# A nanobody against PurS, mutation by mutation

A lone tryptophan, the only one in the chain, marks this site on PurS, a subunit of phosphoribosylformylglycinamidine synthase from an unclassified Synechococcus. It sits in a strand near the C-terminus, with a helix and some loops completing the surrounding surface.

Target sequence: MPRFKARVLVHLRPSVLDPAGEATRSAAARLGIEGLQRLRIGKAVEMELEAPDEQEARRRLELLSDRLLANPVIEDWSLELDKP

Starting nanobody (VHH): QVQLVETGGGLVQTGGSLRLSCKASGRIVIFRATGWFRQAPGKERDFVAKITSYESITTYADSVKGRFTISRDNASNMVYLLMNNLKPEDTAVYYCAANGPSDTDARSPEDYEYWGQGTQVTVSS

Backbone model:
Amino acid sequence: MPRFKARVLVHLRPSVLDPAGEATRSAAARLGIEGLQRLRIGKAVEMELEAPDEQEARRRLELLSDRLLANPVIEDWSLELDKP
Amino acid sequence: QVQLVETGGGLVQTGGSLRLSCKASGRIVIFRATGWFRQAPGKERDFVAKITSYESITTYADSVKGRFTISRDNASNMVYLLMNNLKPEDTAVYYCAANGPSDTDARSPEDYEYWGQGTQVTVSS
Repeated sequence: MPRFKARVLVHLRPSVLDPAGEATRSAAARLGIEGLQRLRIGKAVEMELEAPDEQEARRRLELLSDRLLANPVIEDWSLELDKP
Repeated sequence: QVQLVETGGGLVQTGGSLRLSCKASGRIVIFRATGWFRQAPGKERDFVAKITSYESITTYADSVKGRFTISRDNASNMVYLLMNNLKPEDTAVYYCAANGPSDTDARSPEDYEYWGQGTQVTVSS
């Protein structure tokens, strides 16, 4: 079976406050880093999946992302899928 | 970086049809939701339609229900907006937007992370 490499990025929706991001932006200013207008923190989930084809790999990874990896109330996800 | 590319805009007479297409350039990137907004001159960007990646749930603005259809083609990683029975008030720049919420009530531009450059749709009398 083909082996697919994928990365899912999970982050808070733009309209949701990100206290860790704001704390980091404030700390950066105290460190002397100027010009940071916006800083948001998320997570990347890297994985490898064996599947019969790209369509099935995509279906399984979409399910995983939407039902398990992201909190649907406050988070968004995006999926990068490498071609074998 | 992810770039969205819209195609299919143009000039059409009242009652006509157009199909807009949206594709992420480069690698295959699948977003939780993809949608269309439009902006007439001097106005704010207004929600038109969205479709979710998982389950393909569609949501439409009231002004376009029954006339517009949003769809996905997973093989080509394309999102389409089929616009039928076009009216002069549909004239606008149409923007593809990606990675928005799946909530049917969340229709604000600020909820979407990625945007295309827009394609002009002009509906003549």

All structures and binding effects here are computed, and none has been measured. Numbering runs sequentially along each chain and follows no antibody scheme. Every mutation is in the nanobody, and each mutant is compared with the baseline, the best design so far. The first baseline is the starting sequence, which the model cannot place reliably on the target.

## Valine for Arg27, glutamine for Asp111

The way I see it, valine in place of Arg27 with glutamine in place of Asp111 is a predicted loss for binding. CDR1 gives up a positive charge and CDR3 a negative one. Either could matter on a surface with so many charged residues, but neither design docks convincingly and the two effects cannot be separated.

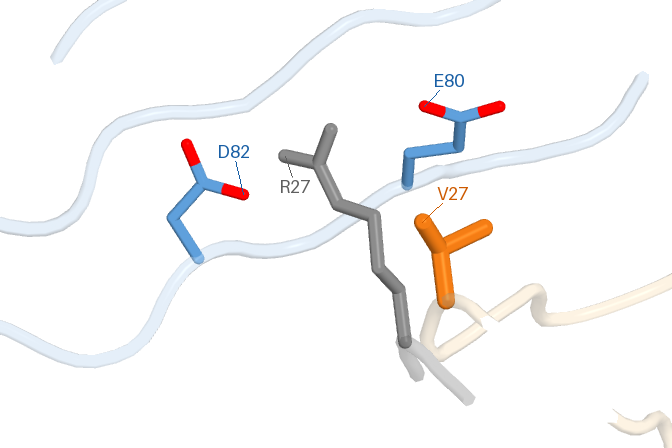
Valine in place of binder Arg27 near target Glu80 and Asp82, with the old side chain gray, the new one orange and target residues blue. These views use one predicted model apiece and draw its polar contacts as dashes; the text goes by what most predictions agree on, which may be fewer bonds.

## Phenylalanine for Val29

Once phenylalanine is in place of Val29, affinity is expected to be lower. This CDR1 position stays hydrophobic but trades a compact, β-branched side chain for a large ring. With no trustworthy pose, I cannot tell whether bulk or backbone preference is responsible.

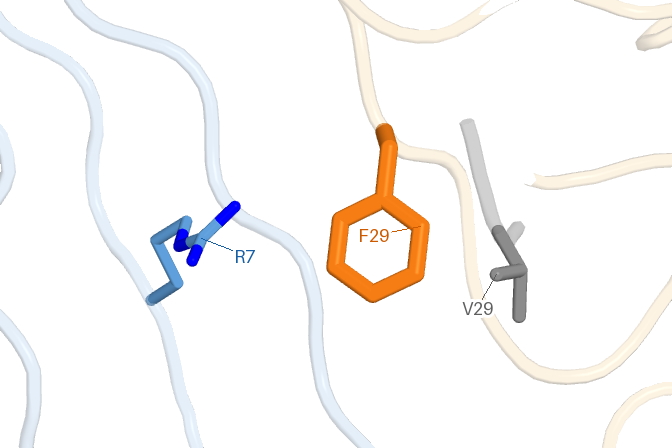
Phenylalanine in place of binder Val29 near target Arg7, with the old binder laid onto the new pose.

## Glutamate for Asp103, valine for Glu110

Compared with the baseline, the binder carrying glutamate in place of Asp103 and valine in place of Glu110 shows about the same predicted affinity. One CDR3 acid grows by a methylene and another disappears. The binder still has no settled position, and I cannot exclude two effects cancelling.

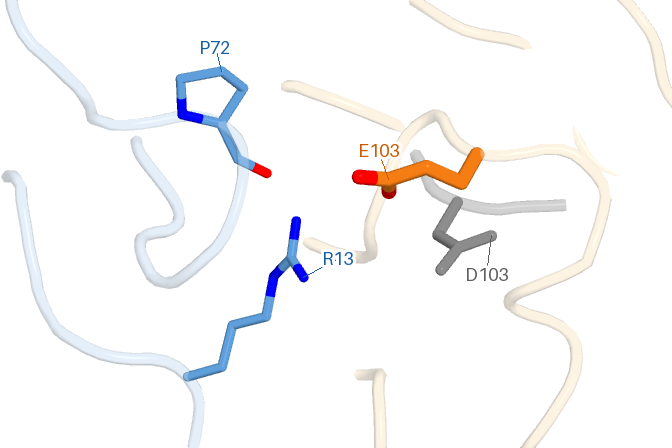
Glutamate in place of binder Asp103, with target Arg13 and Pro72.

## Histidine for Ile28, isoleucine for Arg32

The likely effect of histidine in place of Ile28 and isoleucine in place of Arg32 is weaker predicted binding. CDR1 gains a polar ring at one position and swaps a flexible cation for a branched hydrocarbon at the other. No reliable contacts point to either as the cause.

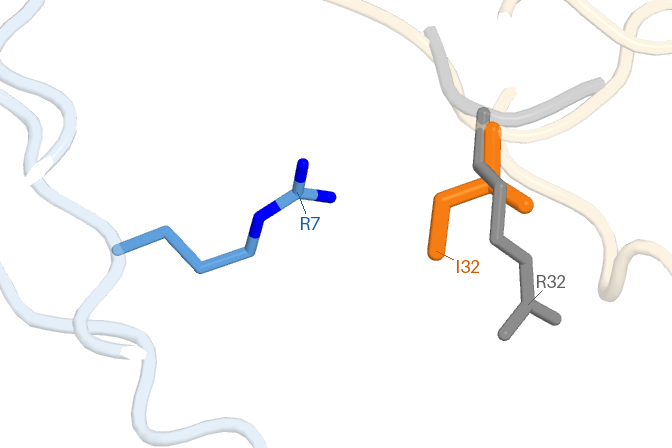
Isoleucine in place of binder Arg32 near target Arg7, with the old binder laid onto the new pose.

## Leucine for Tyr54

Applied to this binder, leucine in place of Tyr54 is predicted to be roughly neutral. The CDR2 side chain loses its ring and hydroxyl but keeps hydrophobic bulk. The docking remains uncertain, so this is only weak evidence that the ring is dispensable.

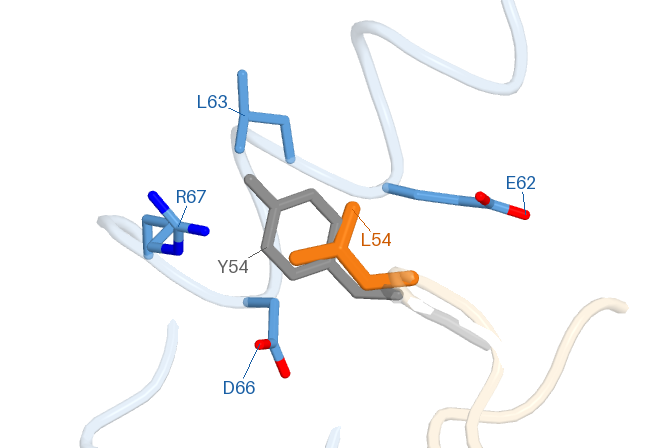
Leucine in place of binder Tyr54, with target Glu62, Leu63, Asp66 and Arg67.

## Alanine for Arg32

As I read it, alanine in place of Arg32 leaves predicted binding about where it was. Yet this mutant has a pose worth interpreting: Ala32 packs against target Trp77 and hydrogen-bonds to it, backbone to backbone. A short side chain may let CDR1 approach the strand more closely than arginine does. That brings no clear gain, so the starting sequence remains the baseline.

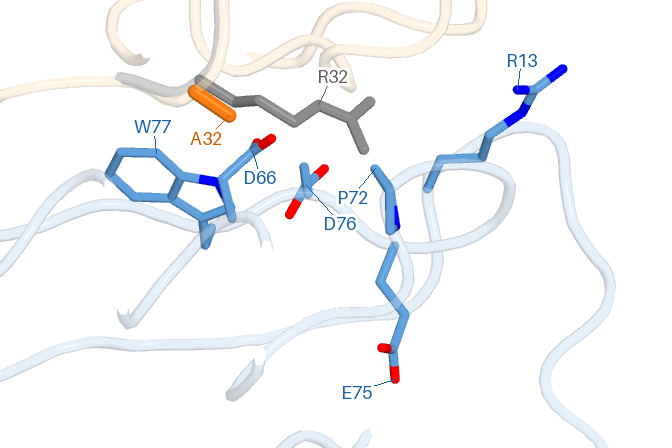
Alanine in place of binder Arg32, with target Trp77, Asp76, Glu75 and nearby residues.

## Proline for Ser53

With proline in place of Ser53, affinity is expected to fall. Proline removes both a hydroxyl and a backbone NH from CDR2, and it restricts the loop's shape. Any of these could be costly, but the model offers no dependable interface to check.

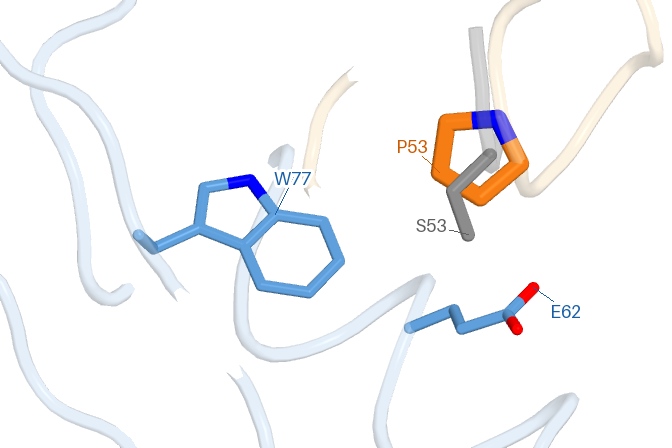
Proline in place of binder Ser53, with target Glu62 and Trp77.

## Lysine for Arg27

Relative to the baseline, the binder with lysine in place of Arg27 shows little change in computed affinity. Its placement is still unresolved. Lysine preserves a long, positive side chain in CDR1, which may be all this position needs.

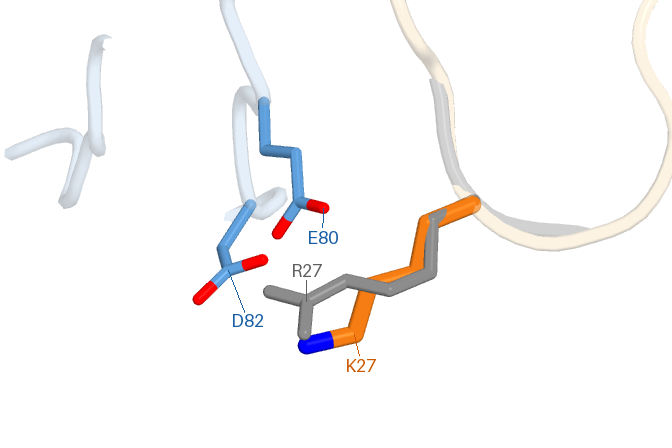
Lysine in place of binder Arg27, with target Glu80 and Asp82.

## Lysine for Ile30

The predicted effect of lysine in place of Ile30 is that binding gets weaker. A branched hydrophobe in CDR1 becomes a flexible cation, which would be expensive to bury. That is chemical inference only, since neither design is securely docked.

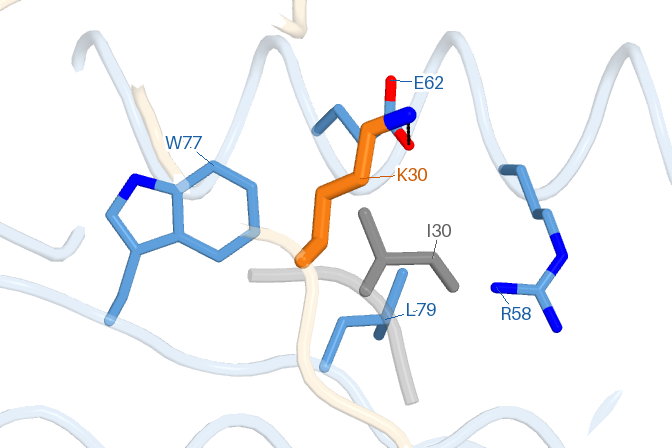
Lysine in place of binder Ile30, with target Arg58, Glu62, Trp77 and Leu79.

## Glycine for Arg32

In this binder, glycine in place of Arg32 is predicted to be detrimental. The defined contact that alanine makes with target Trp77 does not appear, so shortening the side chain cannot be the whole story. Glycine has no β-carbon to pack and may leave CDR1 too flexible.

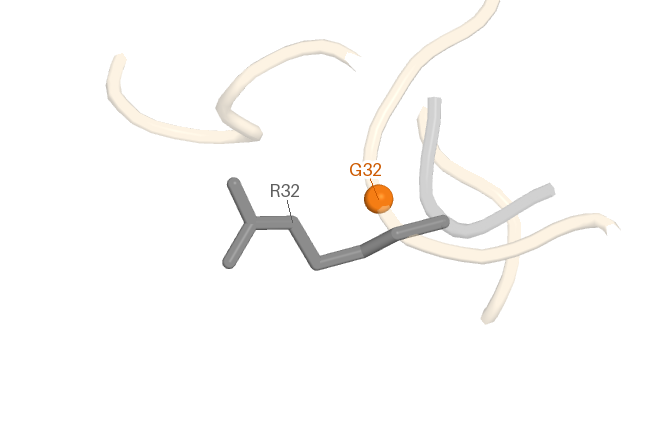
Glycine in place of binder Arg32, with the old binder laid onto the new pose and no target residue near enough to draw.

## Tyrosine for Ile28, aspartate for Asn99

To my eye, tyrosine in place of Ile28 with aspartate in place of Asn99 is a loss for modelled binding. CDR1 takes on a ring and CDR3 a negative charge, and the pose stays ambiguous. Both mutants with a ring at position 28 fare worse, but each carries a second mutation that could account for it.

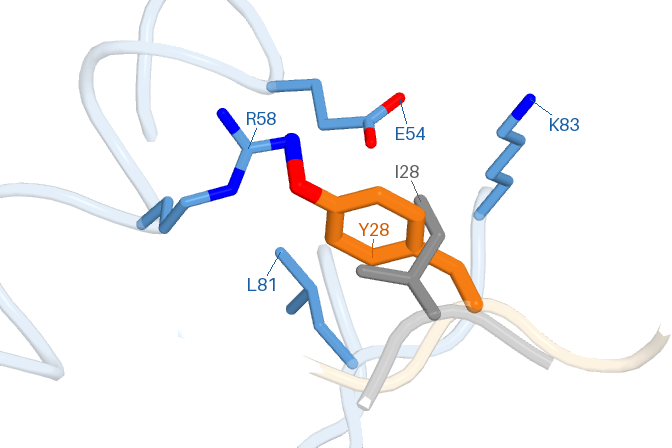
Tyrosine in place of binder Ile28, with target Glu54, Arg58, Leu81 and Lys83.

## Leucine for Arg27, aspartate for Gly100

Once leucine is in place of Arg27 and aspartate in place of Gly100, predicted affinity is lower. There are no firm contacts to read. The result fits a preference for positive charge at position 27, where lysine is tolerated, but replacing a flexible CDR3 glycine with an acid could equally explain it.

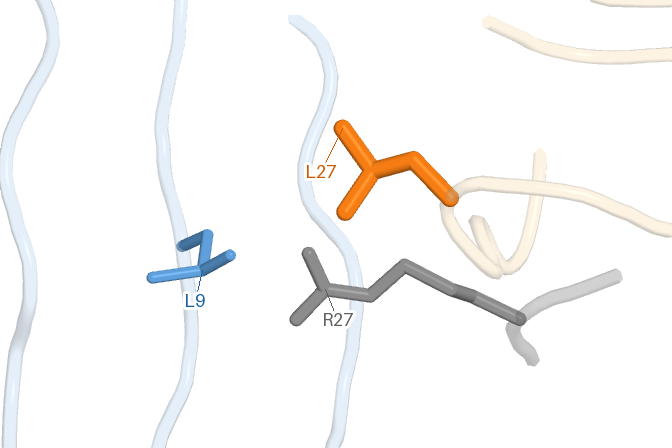
Leucine in place of binder Arg27 near target Leu9, with the old binder laid onto the new pose.

## Valine for Ile30

Against the baseline, the binder carrying valine in place of Ile30 shows essentially unchanged predicted affinity. It too lacks a clear docking position. Valine is one carbon smaller but still branched and nonpolar, and the contrast with lysine suggests that this character matters more than exact size.

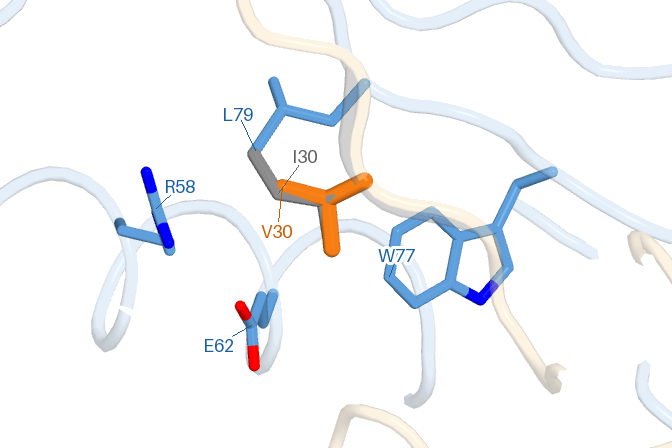
Valine in place of binder Ile30, with target Arg58, Glu62, Trp77 and Leu79.

## Serine for Arg32, arginine for Glu113

The likely effect of serine in place of Arg32 and arginine in place of Glu113 is much stronger predicted binding. Where the baseline has no reliable interface, both new residues now make definite contacts. Ser32 packs on target Trp77 and pairs with its backbone, as alanine does, and its hydroxyl adds a hydrogen bond to that same backbone.

In CDR3, Arg113 forms a salt bridge with target Asp76, lies against His11 and hydrogen-bonds to the backbone of Leu12. A glutamate here would presumably be repelled by Asp76. The pair seems to secure two loops to adjacent residues of one strand, though I cannot divide the credit. Both mutations are carried into the new baseline.

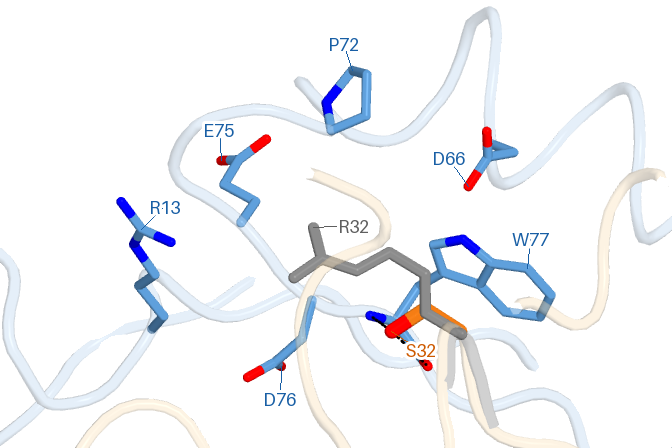
Serine in place of binder Arg32, with target Trp77, Asp76, Glu75 and nearby residues.

## Threonine for Ile28

Applied to this baseline, threonine in place of Ile28 is predicted to be beneficial. Ile28 only grazes target Leu79 and Glu80, and Thr28 brushes the same pair plus Leu81, which hardly explains the gain. Elsewhere, binder framework residue Asn77 acquires a hydrogen bond to target Arg58. Threonine keeps the β-branch while being smaller and more polar, so it may suit a lightly buried position and let the neighboring framework settle. Thr28 joins the baseline.

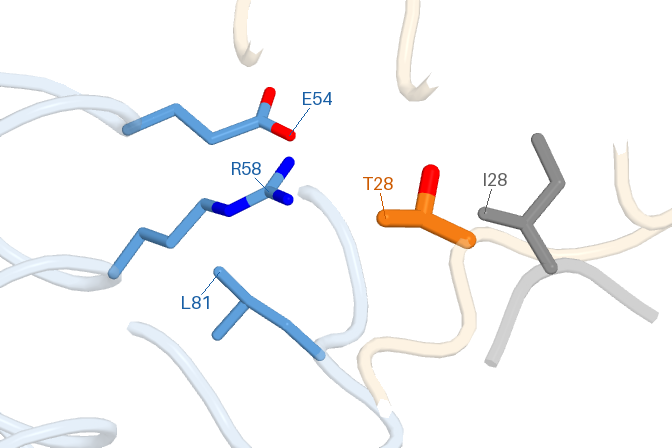
Threonine in place of binder Ile28, with target Glu54, Arg58 and Leu81.

## Glycine for Ser32

The way I see it, glycine in place of Ser32 is a large predicted loss. Serine's packing and hydrogen bonds at target Trp77 are no longer supported, and the model cannot place the binder confidently even with Arg113 present. Glycine could in principle make the backbone bond, so I suspect the side chain helps hold the loop in position, as the earlier alanine and glycine mutants also suggest.

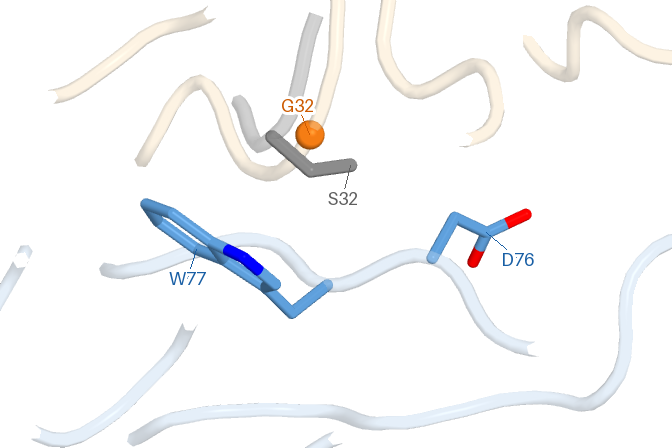
Glycine in place of binder Ser32, with the mutant laid onto the earlier pose beside target Asp76 and Trp77.

## Histidine for Ser53, tryptophan for Ala106

With histidine in place of Ser53 and tryptophan in place of Ala106, affinity is expected to be far lower. Locally, both look productive. His53 keeps serine's packing on target Trp77 and adds packing and a hydrogen bond with Glu62. Trp106 rests on target Arg13, which alanine scarcely reaches, and binder Asn99 now packs on target Asp76.

The losses lie along the target helix. Binder Ile30 stops packing on Glu62, framework Arg72 loses its salt bridge to that glutamate, and framework Asn74 no longer packs on Arg58. Histidine may compete for Glu62, or either ring may shift the whole binder. The new contacts apparently do not repay those displaced.

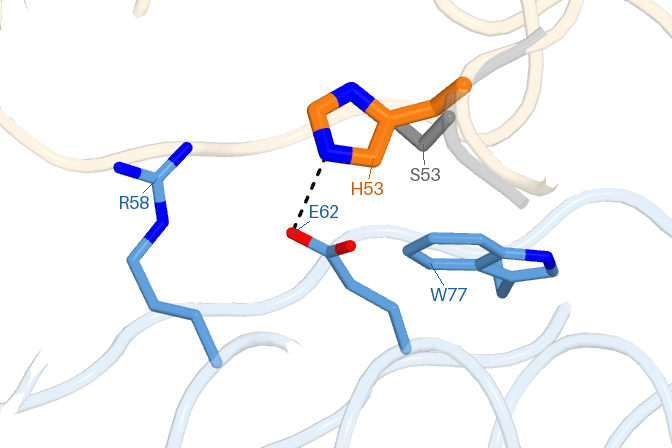
Histidine in place of binder Ser53, with target Arg58, Glu62 and Trp77.

## Serine for Val29

In comparison to the baseline, the binder with serine in place of Val29 shows a loss of predicted affinity. Valine packs on target Glu80, whereas serine makes only glancing contact with it and Leu79. Binder Ser53 gains a hydrogen bond to target Glu62, but binder Asn77 loses its bond to Arg58. Since phenylalanine also fares worse here, I infer that valine's compact, branched shape matters, perhaps by keeping CDR1 extended along the strand.

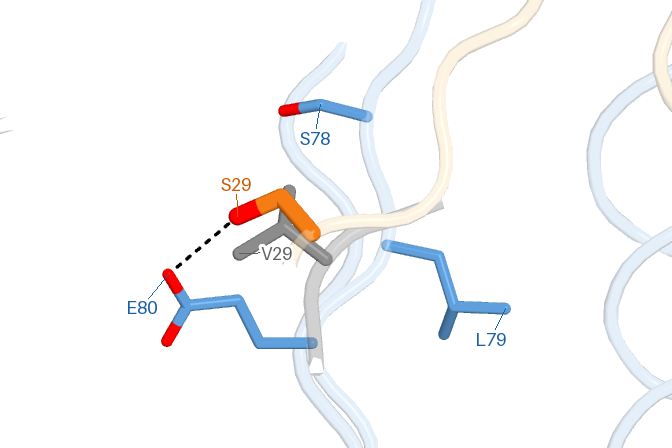
Serine in place of binder Val29, with target Ser78, Leu79 and Glu80.

## The resulting design

The best design carries Thr28, Ser32 and Arg113. It is predicted to bind far better than the start, although its interface is modelled with only moderate confidence.

Final sequence: QVQLVETGGGLVQTGGSLRLSCKASGRTVIFSATGWFRQAPGKERDFVAKITSYESITTYADSVKGRFTISRDNASNMVYLLMNNLKPEDTAVYYCAANGPSDTDARSPEDYRYWGQGTQVTVSS

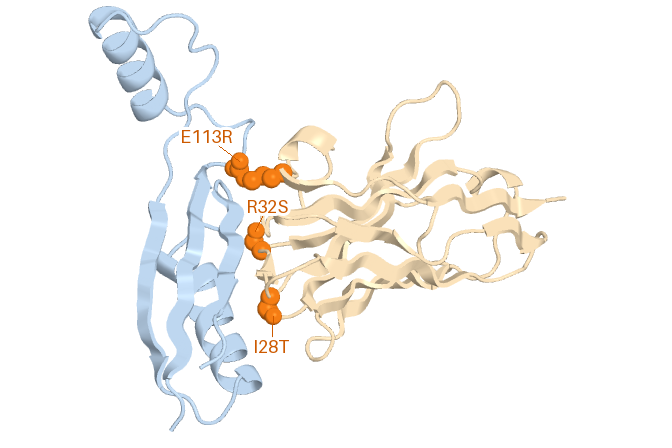
The whole final complex, with the target pale blue, the binder pale orange and side chains that differ from the start as orange spheres.

## What PurS asks of a binder

The predictions favor a CDR1 that runs along the target strand, with binder Ser32 and Ile30 pairing with the backbone of Trp77 and Leu79, and Phe31 packing on Ser78. Position 32 does best as serine, small but able to pack and hydrogen-bond. Position 30 suits a branched hydrophobe between strand and helix, position 29 suits valine, and threonine is preferred to isoleucine at 28.

Around this core, the models favor complementary charges. Binder Arg27 meets target Glu80 and Asp82, despite the like charge of Arg7 nearby, and binder Arg113 meets target Asp76. Binder Asp103 and Asp111 engage target Arg13. On the target helix, Glu62 takes a salt bridge from binder Arg72, Arg58 takes hydrogen bonds from binder Asn74 and Asn77, and Leu63, Asp66 and Arg67 support binder Tyr54. These assignments rest mostly on the final model, with few tested in isolation.

The predictions argue against glycine at binder position 32, lysine at 30, phenylalanine or serine at 29, and proline at 53. They also disfavor adding rings at 53 and 106 together, where new contacts come at the expense of the binder's hold on the helix.